# Reshaping a Three-Residue-Deep Contact: A Minibinder on an FeS Cluster Biogenesis Domain Protein

The target is the FeS cluster biogenesis domain-containing protein from Lactococcus.

Target sequence: MKITFDDKILAKVADFSDADLVLDFDNTIGENGRPVEGCSIGTNYRLIAINKGTVPESFDTVIDSNFAPLHFKKYGQMFLTKDMTLSEDSVRRVQLKESGEVIDSNVQILDYRQV

Starting binder: QRERERAERLARRFEELPARYNLEEDPVAELLEHGVTVEELREVRDVYRAIGNEVMAEAYERLVRRAQ

In silico complex, binder last:
Amino acid sequence: MKITFDDKILAKVADFSDADLVLDFDNTIGENGRPVEGCSIGTNYRLIAINKGTVPESFDTVIDSNFAPLHFKKYGQMFLTKDMTLSEDSVRRVQLKESGEVIDSNVQILDYRQV
Amino acid sequence: QRERERAERLARRFEELPARYNLEEDPVAELLEHGVTVEELREVRDVYRAIGNEVMAEAYERLVRRAQ
């Protein structure tokens, strides 16, 4: 399972090389980069930078990418496919796609690293 | 509200299953083999639509289509 970032996405994440990246679909990472209890209703996929070494235990698998490993919840694999792309479209929305089909047309890229 | 609570219980049940599955190859076959019904998948899809989560609603719709 792999997500390929286009050049626009690579530019957006370039500053996150000192972070761990999580891909969140159920809204369980808070703004402090830590797990949020009691809420599993997500809105969109979120690619979140958190402090290196702080990935929660629930993010128990890794999706390969052309930038960095993406920490992910294994049960969420049933919603995804083998080969995907993350790209920015002509209206500057971030899209997660497989074989030209849109999985999410409004992916958020967030920096939740703590000082 | 009761529908949301039921859908959350169903989704939590699905979250607890992956420790026993290989979902990479054929997630629908694994879910059905372990007692998840197409109707349960539809029910979760419908609740996600009702609360406006189109991403997850479409994810469950894809699972429903593959199960039929």

The structures here are computed models, and the verdicts on each swap come from predicted interface quality, not from measured binding.

## 1. P18->G/I51->V

This variant changes P18, near the end of the binder's first helix, to glycine, and I51, in its third helix, to valine. The pair is predicted to be helpful, and the variant becomes the current lead. Binder P18 has no steady contact with the target, and G18 only grazes target K74 and Y75. At position 51, isoleucine rests against target I41, a loop residue, and the smaller valine keeps that contact. A hydrogen bond from binder E15 to target Y75 disappears, so the gain comes despite a lost polar contact. The contacts don't explain the improvement, and because the swaps arrive together, neither can be credited alone.

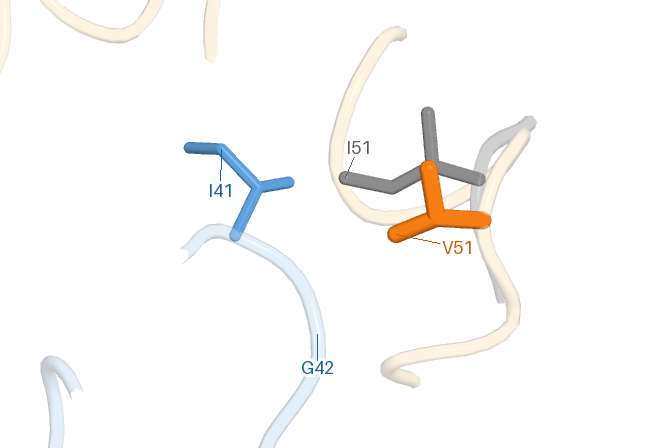
Close-up of I51->V, with the old side chain in gray, the new one in orange and target residues I41 and G42 in blue. Here and below, any dashes link polar atoms that lie close in one sampled model; only those that persist from model to model count as bonds in the text.

## 2. E24->R

Here a single swap reverses the charge at binder position 24, in the loop after the first helix. It is predicted to be harmful, and the current lead stays as it was. E24 makes only slight contact with target M1 and Q77. R24 reaches new partners, with hydrogen bonds to target T61 and to the backbone of target V62, but the whole binder shifts in its modelled pose. Binder V55 and R62 pick up contacts with target G42, E101 and I103, while binder E8 leaves target C39 and binder E15 gives up its salt bridge with target K73. A likely reading is that the new hydrogen bonds don't repay the cost of the shift.

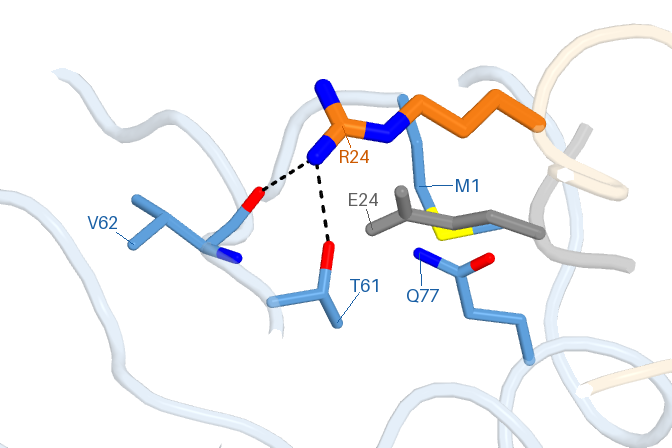
Close-up of E24->R, with the old binder laid onto the new pose, near target residues M1, T61, V62 and Q77.

## 3. E15->A/A19->R

Two swaps in the first helix remove a negative charge at position 15 and add a positive one at position 19. Together they are predicted to be harmless, with the variant roughly level with the current lead, which is kept. Binder E15 forms a salt bridge with target K73, but it also sits near target D26, which carries the same negative charge. A15 loses both the attraction and the repulsion while still resting against target Y75. R19, like the alanine before it, only skims target D60 and K74. The two charge effects at position 15 may roughly cancel, though a small effect from R19 can't be excluded.

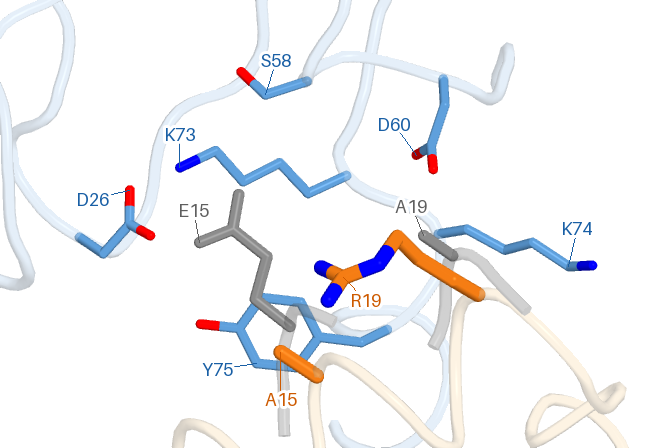
Close-up of E15->A/A19->R, near target residues D26, S58, D60, K73, K74 and Y75.

## 4. A19->R/A59->G

This variant puts arginine at position 19 again, now with glycine replacing A59 in the binder's fourth helix. It is predicted to be helpful, and both swaps are carried forward in the new current lead. The visible contacts argue, if anything, the other way: A59 packs against target F79, while G59 only brushes it, and binder E8 lets go of target C39. R19 still touches target D60 and K74 lightly. Its positive charge may suit the negative D60, but the contacts show no new bond there, and the source of the gain stays open between the two swaps.

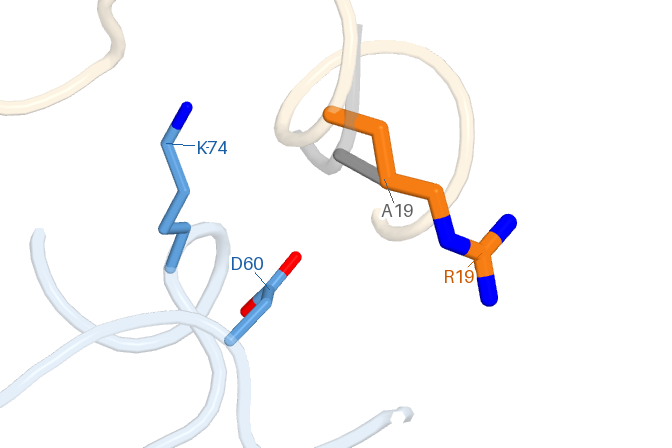
Close-up of A19->R, near target residues D60 and K74.

## 5. F14->Y/P27->R

One swap adds a hydroxyl group to the aromatic ring at position 14, in the first helix, and the other replaces a proline in the second helix with a charged arginine. The combination is predicted to be strongly harmful, so the current lead stands. In that lead, binder F14 and P27 both pack against target M78, a greasy helix residue. The variant has no reliable modelled placement on the target, so there are no new contacts to compare. Putting polar or charged groups beside M78 is a plausible cause, but the two swaps can't be separated.

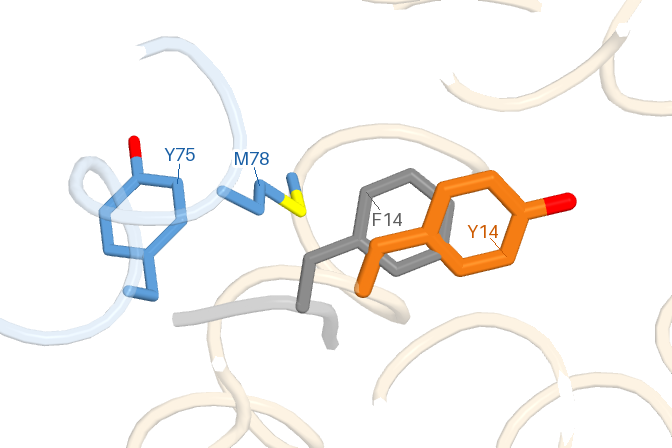
Close-up of F14->Y, near target residues Y75 and M78.

## 6. R19->W/L63->Y

Both swaps bring in large aromatic side chains, one at position 19 in the first helix and one at position 63 in the fourth. The variant is predicted to be strongly harmful, and the current lead is unchanged. Before the swaps, R19 only grazes target D60 and K74, while L63 packs snugly against target M78 and F79. Afterward, the model can't settle on a trustworthy binding pose. The added bulk may not fit a surface already filled by leucine, but this variant doesn't show which swap does the damage.

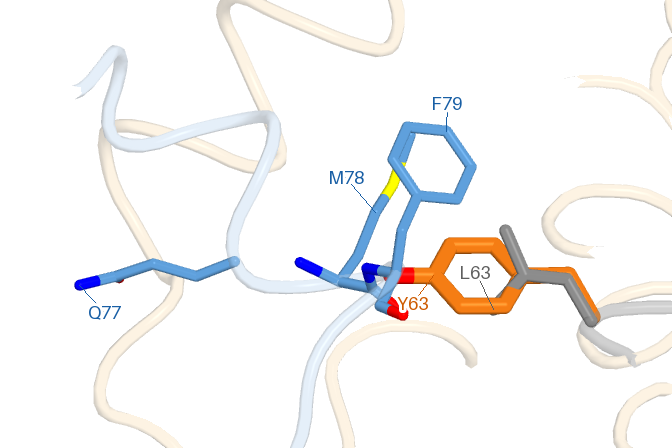
Close-up of L63->Y, with the variant laid onto the earlier design's pose, near target residues Q77, M78 and F79.

## 7. R62->K

This single swap exchanges one positively charged side chain for another in the binder's fourth helix. It is predicted to be harmless, and the current lead keeps its arginine. R62 makes a hydrogen bond to the backbone of target F79. K62 gives that up and instead forms salt bridges with target E98 and E101, two acidic residues on strands. Binder F14 also gains contact with target Y75. The likely lesson is that a positive charge is what counts here, since the two side chains use it differently and end up level.

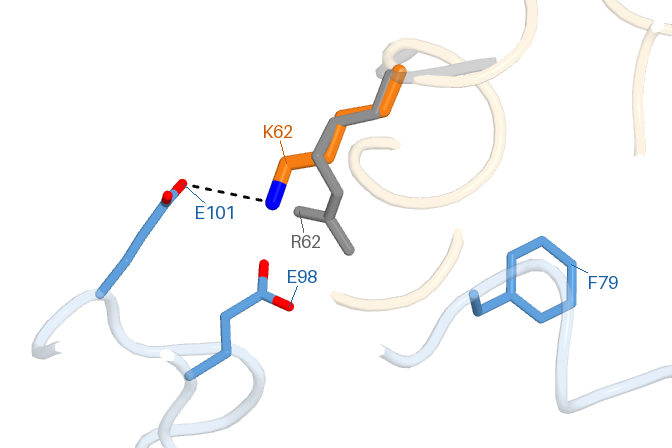
Close-up of R62->K, near target residues F79, E98 and E101.

## 8. A11->F/V55->M

Two small side chains grow larger in this variant: A11 in the first helix becomes phenylalanine, and V55 in the fourth becomes methionine. The pair is predicted to be strongly harmful, and the current lead remains. On contacts alone that is surprising. A11 scarcely meets target Y75, whereas F11 packs against target C39. V55 touches target Y45 and D104, and M55 keeps both while adding target N44. The contacts therefore don't account for the result, which is a useful reminder that more contact is not always a better predicted interface.

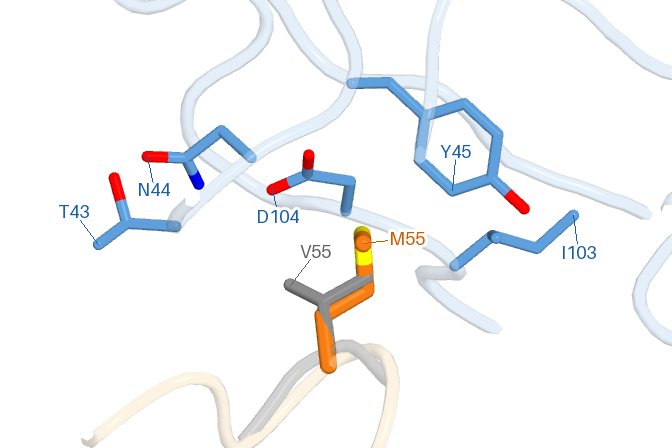
Close-up of V55->M, near target residues T43, N44, Y45, I103 and D104.

## 9. E15->M/Y60->M

Methionine replaces both a charged residue in the first helix and an aromatic one in the fourth. This variant is predicted to be strongly harmful, and the current lead is retained. M15 keeps its contact with target Y75 but can't form the salt bridge that E15 makes with target K73. M60 still packs against target F79 but loses target M78, and binder L23 comes away from M78 too. The loss of an aromatic ring beside M78 and F79 may matter, as may the lost charge, but the shared test leaves their weights unknown.

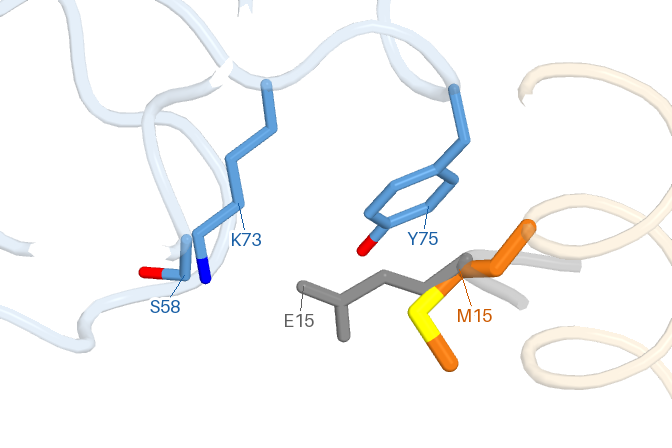
Close-up of E15->M, near target residues S58, K73 and Y75.

## 10. F14->D/R19->M

In the first helix, an aromatic residue becomes acidic at position 14, and a basic one becomes greasy at position 19. The variant is predicted to be strongly harmful and is set aside for the current lead. F14 packs against target M78, and R19 lightly touches target D60 and K74. With both changed, no dependable pose emerges, so the new side chains can't be assigned partners. A negative charge is a poor match for the nonpolar M78, which probably contributes, though the loss of arginine is not ruled out.

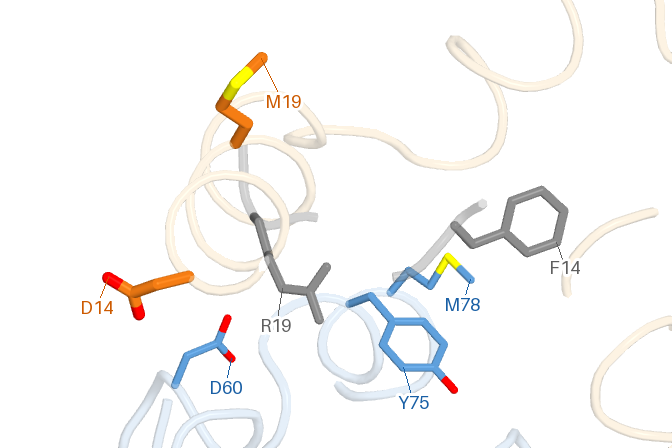
Close-up of F14->D/R19->M, with the variant laid onto the earlier design's pose, near target residues D60, Y75 and M78.

## 11. M56->L

This lone swap trades one nonpolar side chain for another in the binder's fourth helix. It is predicted to be helpful, and L56 joins the current lead. Methionine and leucine both pack against the same two target residues, F25 in a loop and F79 in a helix. Elsewhere, binder R62 gains contact with target I103. Since the direct partners don't change, one possible reason is that the less flexible leucine gives up less freedom when it packs. Here the swap stands alone, so the credit is its own.

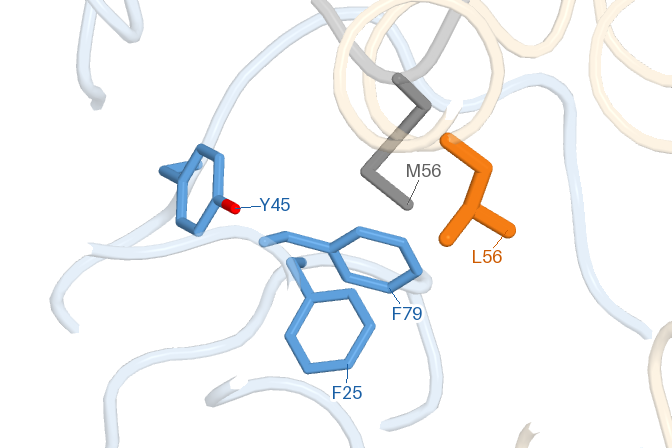
Close-up of M56->L, near target residues F25, Y45 and F79.

## 12. F14->Y/R19->V

Tyrosine returns at position 14, this time paired with valine in place of R19. The variant is predicted to be strongly harmful, leaving the current lead in place. In that lead, F14 makes only light contact with target M78, and R19's backbone forms a hydrogen bond to target K74. The variant has no reliable pose, so the fate of either contact is unknown. Valine removes a positive charge near target D60, which may hurt, but the tyrosine could equally be at fault.

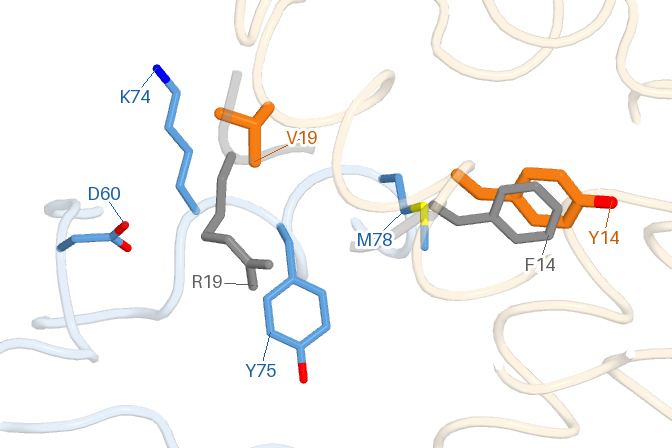
Close-up of F14->Y/R19->V, near target residues D60, K74, Y75 and M78.

## 13. E15->A/Y21->H

Alanine is placed at position 15 in the first helix, and histidine replaces tyrosine at position 21 in the loop that follows. Together they are predicted to be strongly harmful, and the current lead holds. A15 still rests against target Y75, just as E15 does. At position 21, a hydrogen bond from the binder's backbone to target K74 is lost, and H21 merely brushes that residue. Binder V55 also leaves target F25, T43 and N44. Because E15->A was harmless beside A19->R, suspicion falls on Y21->H, but the earlier test used a different lead and doesn't settle it.

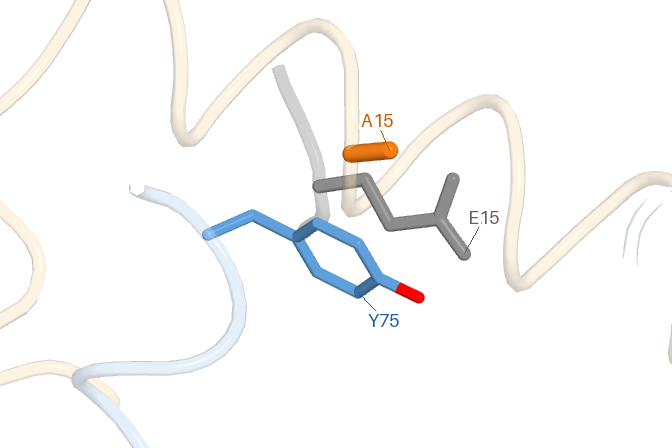
Close-up of E15->A, near target residue Y75.

## 14. R20->E/E54->H

One swap reverses a charge at the end of the first helix, and the other replaces an acidic residue with histidine in the fourth. The pair is predicted to be harmless, and the current lead is kept. Position 20 only skims target K74 with either side chain. E54 packs against target T43 and shares a backbone-to-backbone hydrogen bond with target G42; H54 keeps the first contact and loses the second. Binder E24 also drops its hydrogen bond to the backbone of target M1, and R62 leaves target I103. These contacts are probably minor contributors, unless a hidden gain offsets them.

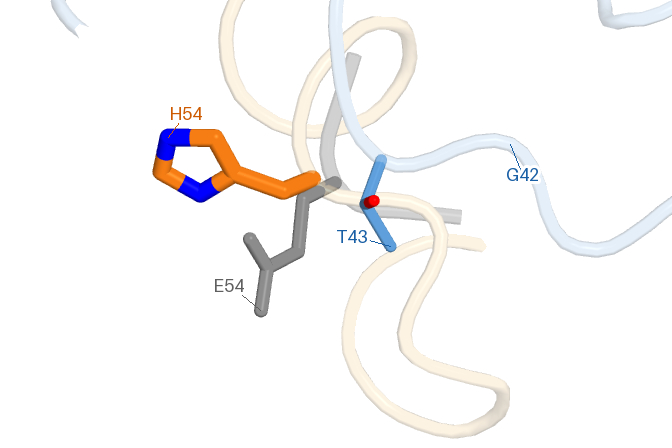
Close-up of E54->H, near target residues G42 and T43.

## 15. F14->M/P27->G

Both positions facing target M78 change here, to methionine in the first helix and to glycine in the second. The variant is predicted to be harmful, and the current lead stays. M14 touches M78 as lightly as F14 does, but G27 loses the steady packing that P27 provides. Binder Y21 and E24 lose hydrogen bonds to target K74 and to the backbone of target M1, while binder R66 gains a salt bridge with target E98. Glycine has no side chain to cover M78, which is a likely part of the cost, though M14 may share it.

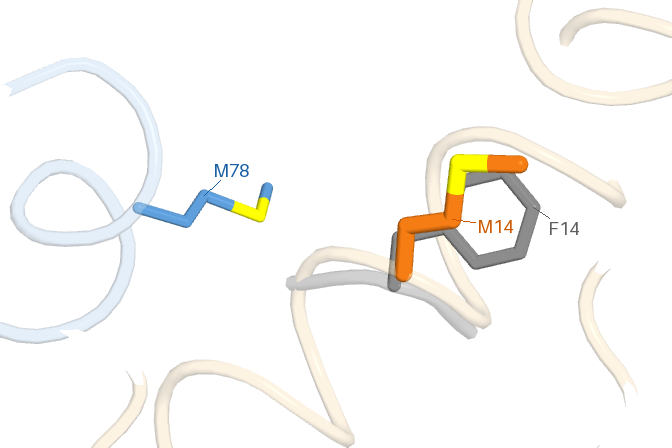
Close-up of F14->M, near target residue M78.

## 16. R19->Y

A single swap puts an aromatic residue at position 19, at the end of the first helix. It is predicted to be strongly harmful, and the current lead is untouched. Y19 keeps the backbone hydrogen bond to target K74 and packs against target D60, K74 and Y75, where R19 has only the hydrogen bond. Binder R4 and E8 gain target I29, and E15 gains a hydrogen bond to target N27. Against this, Y21 loses its backbone bond to K74, V55 leaves target F25, and R62 leaves target I103. The loss of positive charge near D60 may matter, but the contacts give no clear explanation.

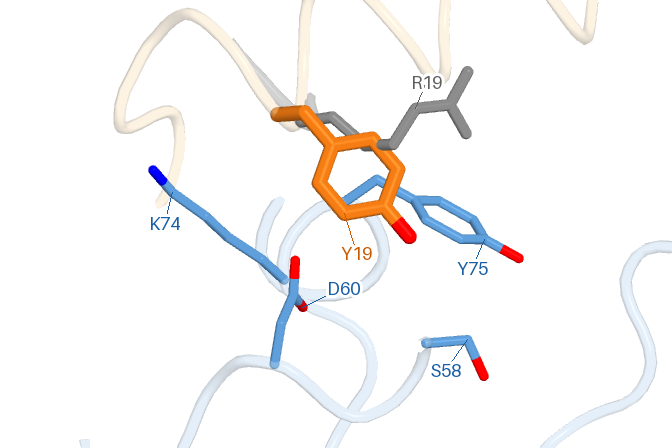
Close-up of R19->Y, near target residues S58, D60, K74 and Y75.

## The best design

The overall best is the lead set by M56->L. It carries P18->G, I51->V, A19->R, A59->G and M56->L, and is predicted to be a large improvement on the starting binder.

Final binder: QRERERAERLARRFEELGRRYNLEEDPVAELLEHGVTVEELREVRDVYRAVGNEVLAEGYERLVRRAQ

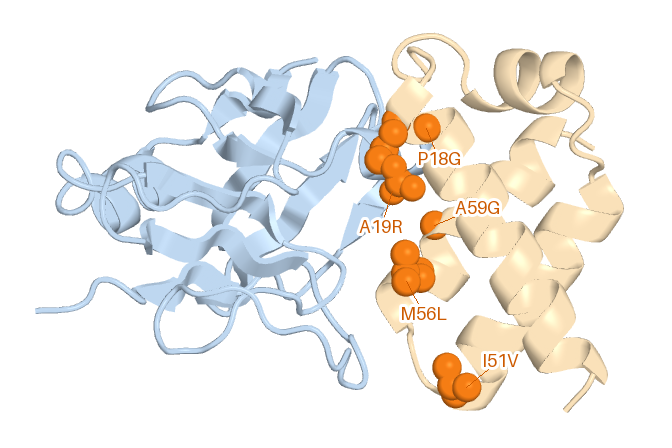
The whole final complex, with the target in pale blue, the binder in pale orange and the side chains that differ from the start as orange spheres.

## What this target wants from a binder

The predictions favor a nonpolar center built around target M78, F79 and F25. Binder L23, P27, L56, Y60 and L63 supply it, and leucine at 56 is the one improvement tested alone. At 14, phenylalanine outlasts tyrosine, aspartate and methionine, although each was tried with a second swap. P27 likewise outlasts arginine and glycine, always with position 14 changed too. Y60 and L63 are best left alone, on evidence that is also shared.

Around this center, polar contacts hold the edges. Position 62 wants a positive charge, as arginine or lysine, near target E98 and E101, and R65 forms a salt bridge with E101. At position 19, arginine is favored over tyrosine in a direct test, while tryptophan, methionine and valine fail only in company. Y21 is worth keeping for its backbone bond to target K74, and E24 is favored over arginine. Position 15 tolerates alanine in one pairing but not in another, so its need for glutamate is unsettled.

Small side chains serve at 51, where valine meets target I41, and at 59, where glycine is accepted near F79. V55 is the safer choice beside target Y45, though methionine was tested only with A11->F. Above all, the predictions warn against polar groups facing M78, and against adding bulk simply to gain contacts.